User: The target is a CheW-like domain-containing protein from Bacilli: MSKVVVFHAGKEEYALPIENVVSIEKLEEVRSIPHLPSFVLGLVKVRGELIPVLDLGNILYNTSAIGEEGMFLIVIQTKAMQIGLVVKEAKEILEVPADSMTNVGLFAYSKTNYFAGVINLDDALITQIDPDVLVESLEGMKEIQEYVKEQKAHQN
The starting design is an 81-residue minibinder: SEEVARTLEELRRLLEELAEAVEEEDEEGVREVIREVEEVAENAGPKMRRKIERVLKKYRRAEGEMGVQLAMLALKVIVKQ

This is the structural model for those sequences.
Amino acid sequence: MSKVVVFHAGKEEYALPIENVVSIEKLEEVRSIPHLPSFVLGLVKVRGELIPVLDLGNILYNTSAIGEEGMFLIVIQTKAMQIGLVVKEAKEILEVPADSMTNVGLFAYSKTNYFAGVINLDDALITQIDPDVLVESLEGMKEIQEYVKEQKAHQN
Amino acid sequence: SEEVARTLEELRRLLEELAEAVEEEDEEGVREVIREVEEVAENAGPKMRRKIERVLKKYRRAEGEMGVQLAMLALKVIVKQ
């Protein structure tokens, strides 16, 4: 059995490994940052850490969470950095049998290489996202990392 | 069963064709493969039809390129069983 956090982006369900999830919080106002990619909504401070807020709907569907209500922030620890993913709905933690998970690996599509697997349930197919690969694959993440480092240095 | 095995083999072929159409950015090719998947679903037994309809639902509900990506992932799940 493994545990995942299930959430929505667009009209579909996605999951993250619980091991990467630090917290799930209601999204509060974020300060826009000019000159960063459109999927970056801003920065927030969570538990004393300054993290970038990423619009998952923008990453996957080229939509915008700006002005949307009822959004949640999933705070995620990755190998490279902490990030916040903005999602429409954050569901409970789901326990899934290992045999319900299909590892798709690199399905030969570089544009969605962060889709690590599919959780196959009787009434649902839930796409699992690898947050380490997501951070590594997004253009502009190095610029975001440097910006966050500069903001942290300024605060010191 | 042999009928299920033939359906899975057809779906594997269609998955390969779908991946090629996506690689070539052939939107009409994608739509043509999806129509073939629909035909396979129509001729399949109830359990297999339900599985294939989940693939088609991913394609129809999602917006833009993500619908095709999610459909391919769902189709791969079916053919790996």
How does it sit?

Advisor: The structures are computed rather than measured, and every verdict on binding comes from a prediction of the interface. The binder's helix 4 lays Met66, Leu70, Leu73 and Val77 across a largely nonpolar target surface that includes Tyr61, Val104, Phe115 and Val118. From helix 3, Arg54 hydrogen-bonds to target Asn120 and Lys58 forms a salt bridge with target Glu12. Leu15, on helix 1, rests against target Phe107.

User: What do the binder swaps Gln69→Arg + Met72→Lys do?

Advisor: They are expected to hurt badly. In helix 4, Gln69 hydrogen-bonds to target Thr112 and Met72 lies against target Phe107 and Tyr109. The candidate has no reliable pose, so neither swap can be singled out. The starting design stays the template, the best so far, on which each candidate is built and judged.

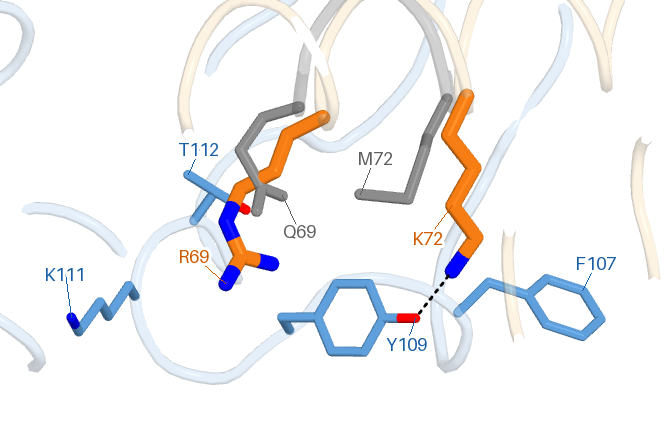
Gln69→Arg + Met72→Lys near target Phe107, Tyr109 and Thr112, with old side chains gray, new ones orange and target residues blue. These views use one predicted model apiece and draw its polar contacts as dashes; a bond that most other predictions lack is treated as absent in the text.

User: And Arg61→Lys + Leu73→Trp?

Advisor: This candidate underperforms heavily in silico. Arg61 touches target Lys11, and Leu73 nestles against target Val104 and Phe115. Tryptophan may be too bulky there, but with an uncertain pose and paired swaps, that is a guess.

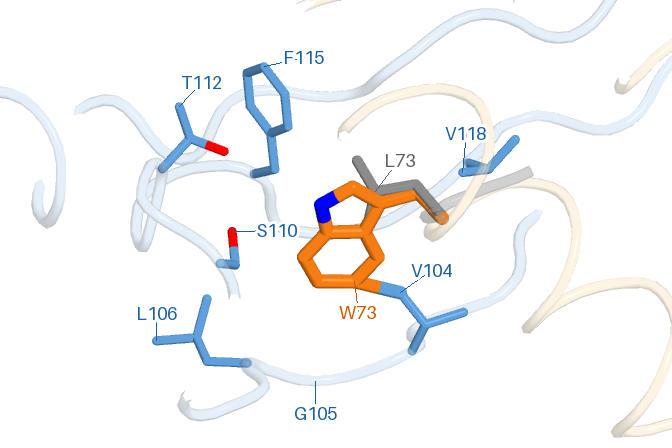
Leu73→Trp beside target Val104, Phe115 and Val118.

User: What about Glu63→Lys + Gln81→Arg?

Advisor: The prediction hardly moves. These loop residues only graze target Tyr61 and Asn120, respectively, and their replacements find no lasting partner. The template stands.

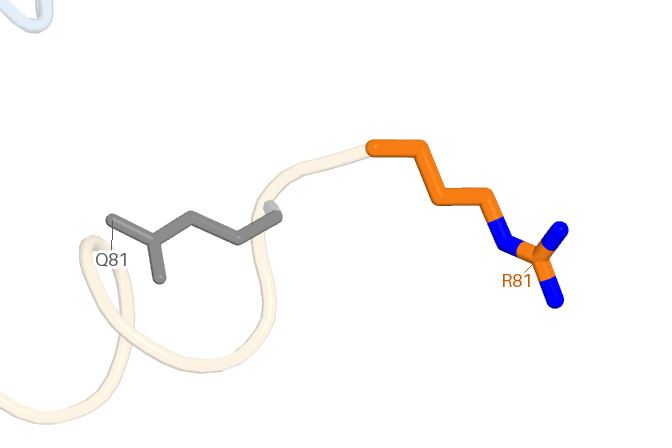
Gln81→Arg, with the old binder overlaid on the new pose and no target residue close enough to draw.

User: How does Gln69→Glu + Lys76→Val fare?

Advisor: It outperforms by a wide margin in silico and becomes the template. Glu69 keeps the hydrogen bond to target Thr112, adds others to Ser110 and the backbone of Lys111 and Thr112, and meets Phe115. Position 76 trades lysine against target Phe107 for valine against Tyr109, which binder Leu15 and Glu16 now also reach, though Leu70 and Leu73 lose some packing. A carboxylate suits this loop's hydrogen-bond donors and valine suits an aromatic neighbor, so either could contribute.

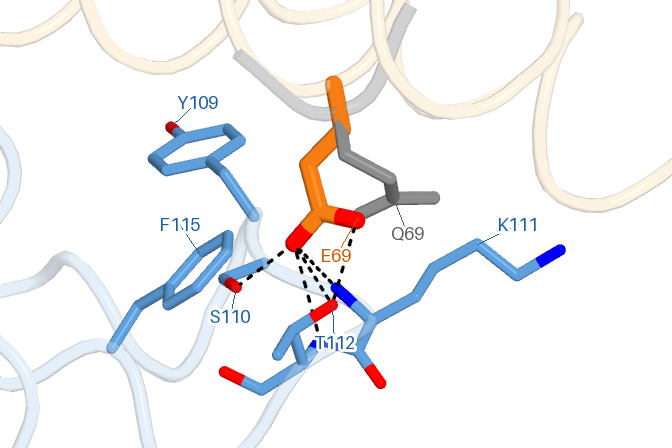
Gln69→Glu beside target Ser110, Lys111, Thr112 and Phe115.

User: Does Lys47→Arg matter?

Advisor: It comes out level, so the template keeps lysine. Neither side chain at this helix 3 position holds on to the target.

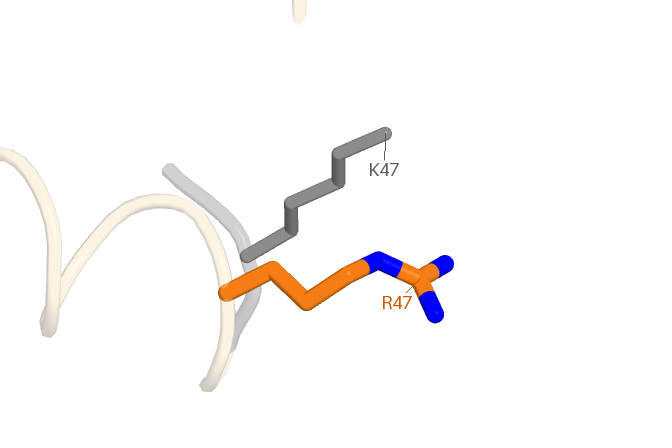
Lys47→Arg, with no target residue near enough to show.

User: What happens with Glu69→Thr + Gln81→Asn?

Advisor: The pair is expected to help, and both swaps enter the template. Thr69 gives up glutamate's hydrogen bonds and simply packs against target Thr112 and Phe115, while Asn81 lacks Gln81's bond to target Thr102. Binder Arg61 gains a salt bridge to target Glu12, and Leu73 settles onto target Val104 and Phe115, as helix 1 lets go of Tyr109. Better seating of helix 4 may outweigh the lost bonds.

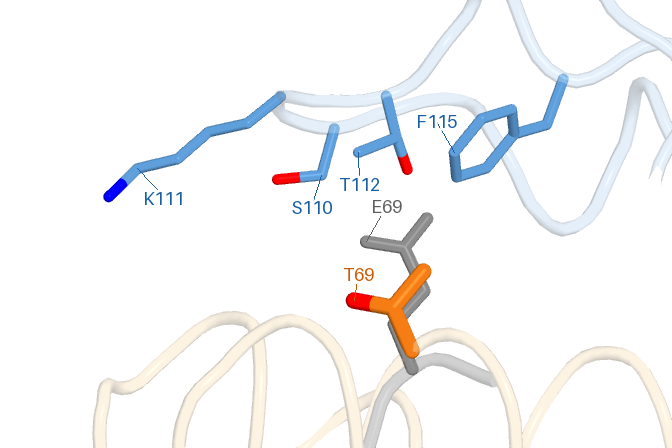
Glu69→Thr beside target Ser110, Thr112 and Phe115.

User: And Met66→Tyr?

Advisor: That is expected to hurt a great deal. Met66, in helix 4, fits among target Leu60, Tyr61 and Phe115. Tyrosine hydrogen-bonds to target Tyr114 but leaves Tyr61, and the binder loses Arg61's salt bridge and Thr69's contact with target Thr112. The rigid ring probably fits less well than flexible methionine.

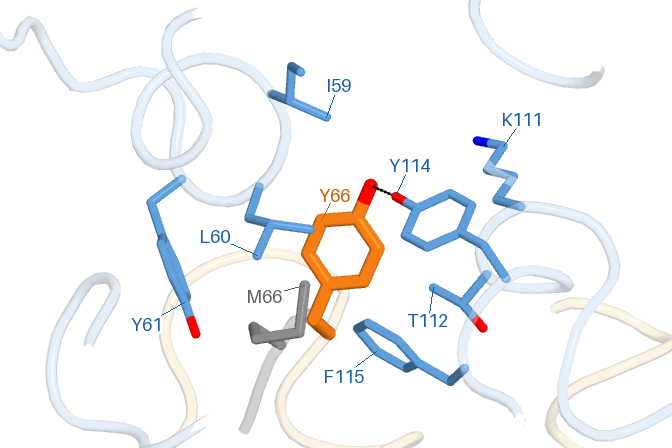
Met66→Tyr among target Leu60, Tyr61, Tyr114 and Phe115.

User: What about Arg61→Gly + Thr69→Glu?

Advisor: The candidate underperforms in silico. Glu69 recovers its hydrogen bonds to the target loop, but Gly61 forfeits the salt bridge to target Glu12 and the bond to Lys11's backbone. Glycine may also weaken helix 3, though the cost cannot be divided between the swaps.

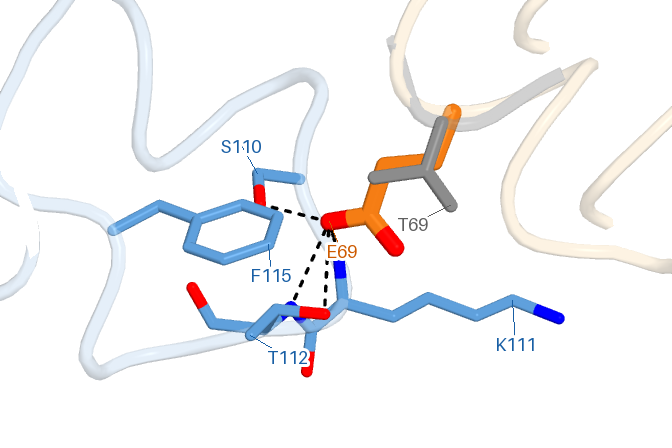
Thr69→Glu near target Ser110, Lys111 and Thr112.

User: Is Ile34→Met any different from the template?

Advisor: Not appreciably in the prediction, so it is dropped. This helix 2 position stays off the interface with either residue.

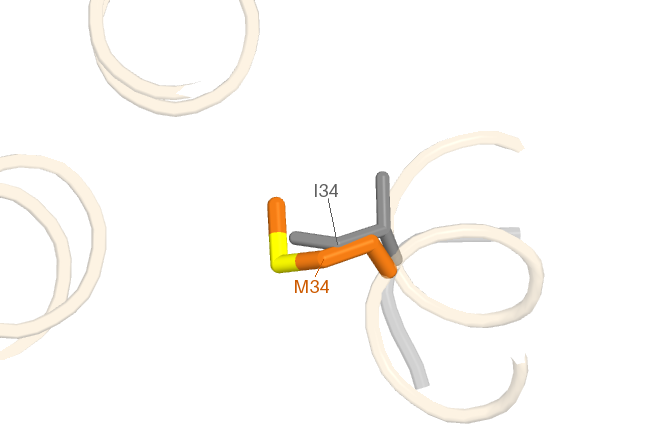
Ile34→Met, with no target residue within drawing range.

User: How about Leu15→Ala + Arg61→Glu?

Advisor: Together they are expected to hurt. Ala15 scarcely reaches target Phe107, and Glu61 replaces the salt bridge to target Glu12 with a like charge. Either could be responsible, and new contacts from binder Glu23 to target Tyr109 and Ser110 do not compensate.

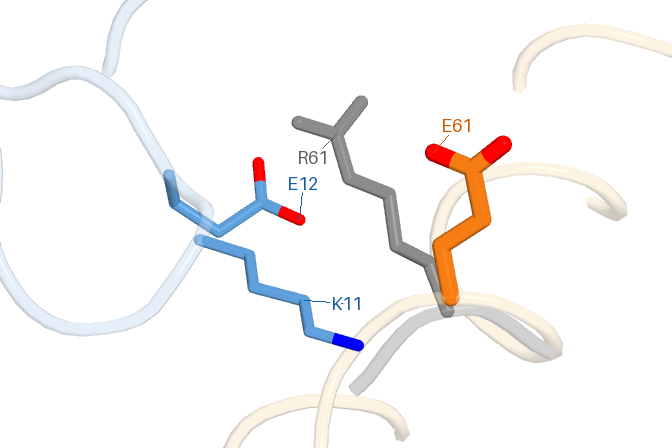
Arg61→Glu beside target Lys11 and Glu12.

User: And Glu10→Lys?

Advisor: The result is a tie in silico, leaving the template unchanged. This charge reversal on helix 1 has no regular target partner before or after.

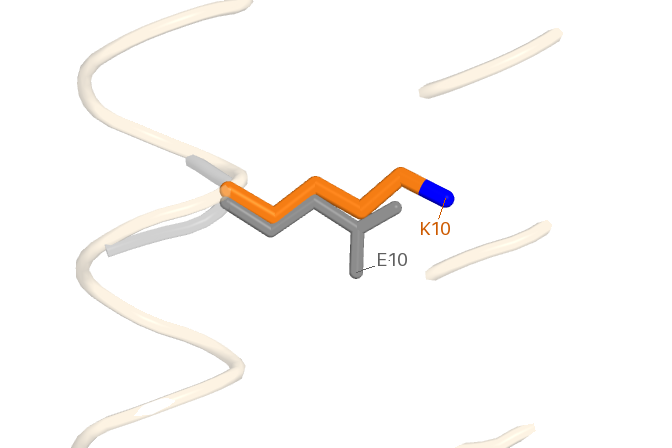
Glu10→Lys, with no target residue close enough to appear.

User: What do Ala74→Tyr + Val76→Asp do?

Advisor: They underperform sharply in silico. Ala74 only brushes target Leu125, whereas Tyr74 packs against Val118 and Leu125 and hydrogen-bonds to Thr127. Val76, which in this template lies on target Val104 and Phe107, becomes an aspartate touching Leu106. A charge on that greasy patch is plausibly costly, but tyrosine could also crowd helix 4.

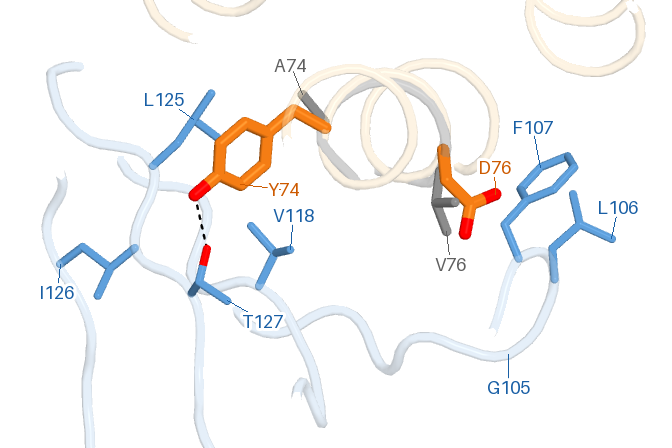
Ala74→Tyr + Val76→Asp near target Leu106, Phe107, Val118, Leu125 and Thr127.

User: What about Leu15→Met + Leu73→Val?

Advisor: These are expected to hurt severely. Met15 shifts from target Phe107 to Leu106. Val73 keeps target Val118 and picks up Phe107, but loses Val104 and Phe115. Valine may be too short to fill leucine's place, although its effect is not isolated.

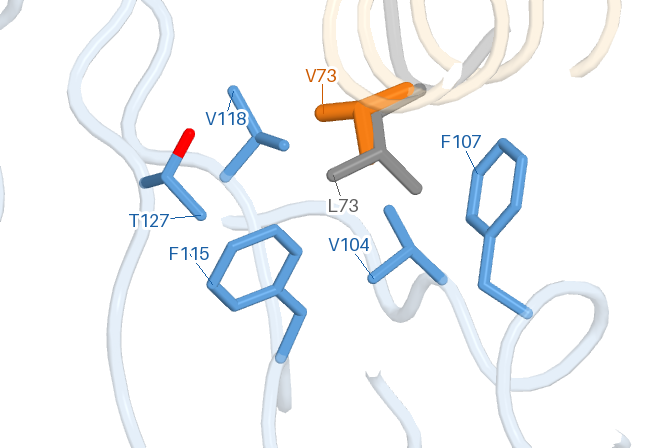
Leu73→Val among target Val104, Phe107, Phe115 and Val118.

User: And Leu70→Phe + Asn81→Leu?

Advisor: This candidate underperforms greatly in silico. Leu70, in helix 4, packs against target Glu12, and Phe70 adds Tyr14. However, binder Lys58 loses its bond to target Leu125's backbone, Arg61 its salt bridge, and Met66 its contact with target Leu60. Position 81 engages nothing steadily either way, so suspicion falls on the ring.

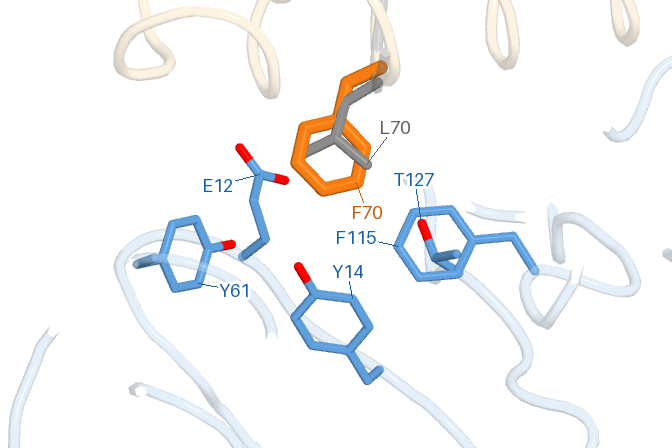
Leu70→Phe beside target Glu12, Tyr14 and Thr127.

User: How does Glu63→Gly fare?

Advisor: It outperforms in silico and joins the template. Neither residue holds a target contact, so the contacts do not explain the gain. Glycine might ease the turn between helices 3 and 4.

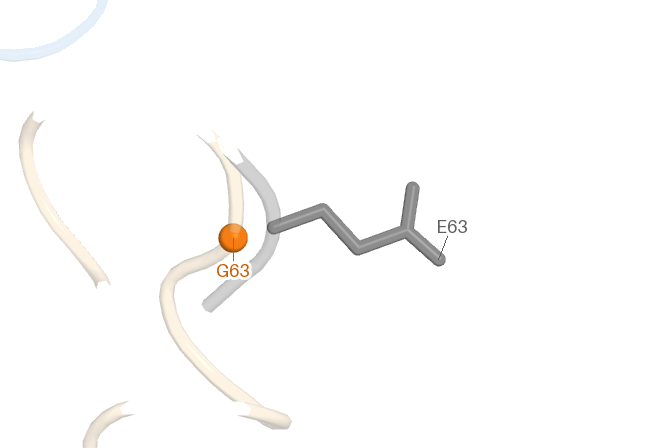
Glu63→Gly, with no target residue near enough to draw.

User: What does Leu70→Phe do by itself?

Advisor: Alone, it is expected to hurt badly. Leu70 now touches target Glu12 and Thr127, and the ring exchanges Thr127 for Tyr14. Binder Lys58 again loses its backbone bond and Leu73 leaves target Phe115, despite a new salt bridge from binder Glu65 to target Lys111. The ring seems to unseat its neighbors.

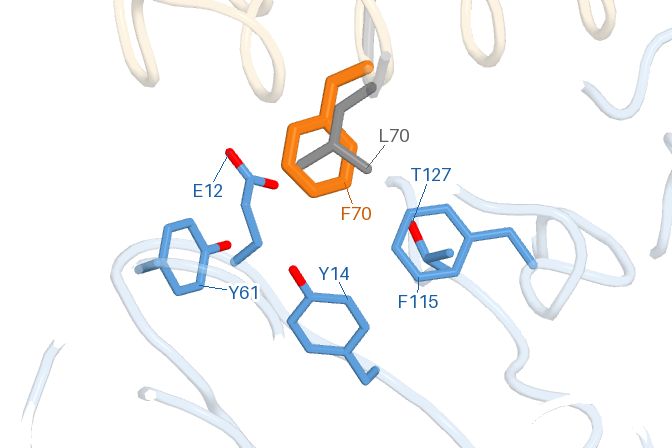
Leu70→Phe among target Glu12, Tyr14, Phe115 and Thr127.

User: And Leu70→Ile?

Advisor: It underperforms by a large margin in silico. Ile70 keeps target Glu12 but loses Thr127, and binder Arg54 and Lys58 lose their bonds to the backbone of target Leu121 and Leu125. Isoleucine matches leucine in size but branches nearer the backbone, which suggests that shape matters here too.

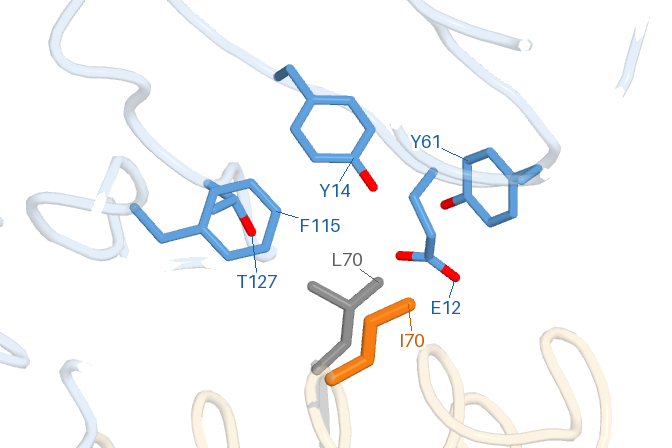
Leu70→Ile beside target Glu12 and Thr127.

User: What about Arg54→Glu?

Advisor: That swap is expected to hurt. Arg54 hydrogen-bonds to target Asn120 and the backbone of Leu121, and lies against Leu125. Glutamate only skims Leu125, probably because it is shorter and cannot donate those bonds.

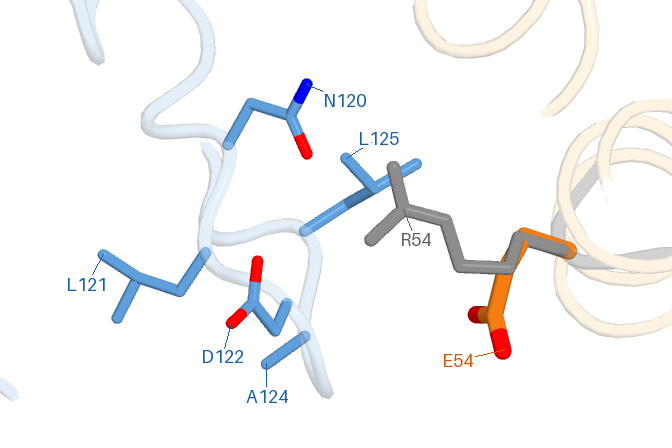
Arg54→Glu near target Asn120, Leu121 and Leu125.

User: And Leu15→Phe + Leu70→Trp?

Advisor: The pair underperforms drastically in silico. Leu15 sits on target Phe107 and Leu70 on target Glu12 and Thr127, but the candidate yields no trustworthy pose. Trouble from Trp70 would fit the other swaps there, though Phe15 may contribute.

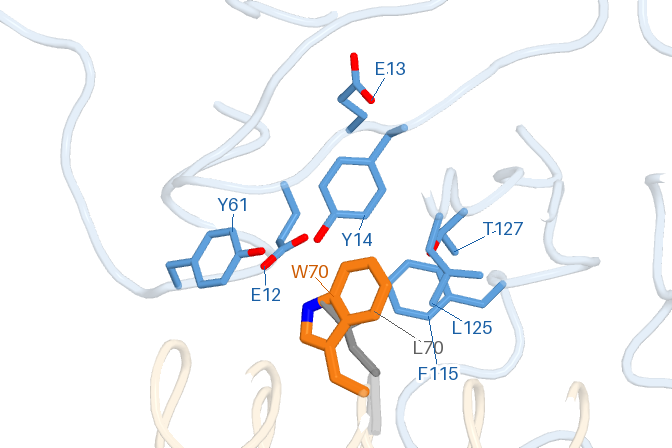
Leu70→Trp among target Glu12, Tyr14, Phe115 and Thr127.

User: Which design comes out best overall?

Advisor: The template carrying Glu63→Gly + Gln69→Thr + Lys76→Val + Gln81→Asn, which far outperforms the start in silico and has a confidently predicted interface: SEEVARTLEELRRLLEELAEAVEEEDEEGVREVIREVEEVAENAGPKMRRKIERVLKKYRRAGGEMGVTLAMLALVVIVKN

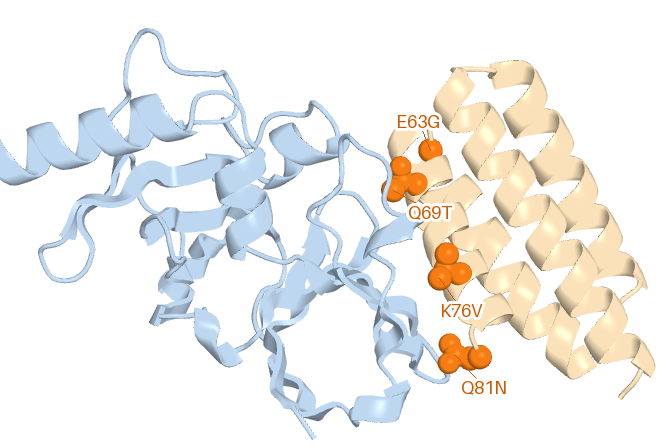
The whole final complex, with the target pale blue, the binder pale orange and side chains that differ from the start as orange spheres.

User: So what does this target want from a binder?

Advisor: The predictions favor a closely fitted, mostly nonpolar face on helix 4. That means flexible methionine at 66 against target Leu60, Tyr61 and Phe115, leucine at 70 against Glu12 and Thr127, and leucine at 73 against Val104, Phe115 and Val118. Compact Thr69 and Val76 complete the face, though their support comes from paired swaps. Binder Val77 and Lys80 meet target Thr102, and Leu15 covers target Phe107, but none is tested alone.

Along helix 3, the favored residues are long and positive: Arg54 for target Asn120 and the Leu121 backbone, and Lys58 and Arg61 for target Glu12. Glycine is preferred at loop position 63, while the swaps at 10, 34 and 47 make no clear difference.

The predictions argue against aromatic rings at 66 or 70, isoleucine at 70 and glutamate at 54. More tentatively, they disfavor resizing Leu73, placing a charge at 72 or 76, and removing the positive charge at 61. An added hydrogen bond is not expected to pay off when the surrounding fit suffers.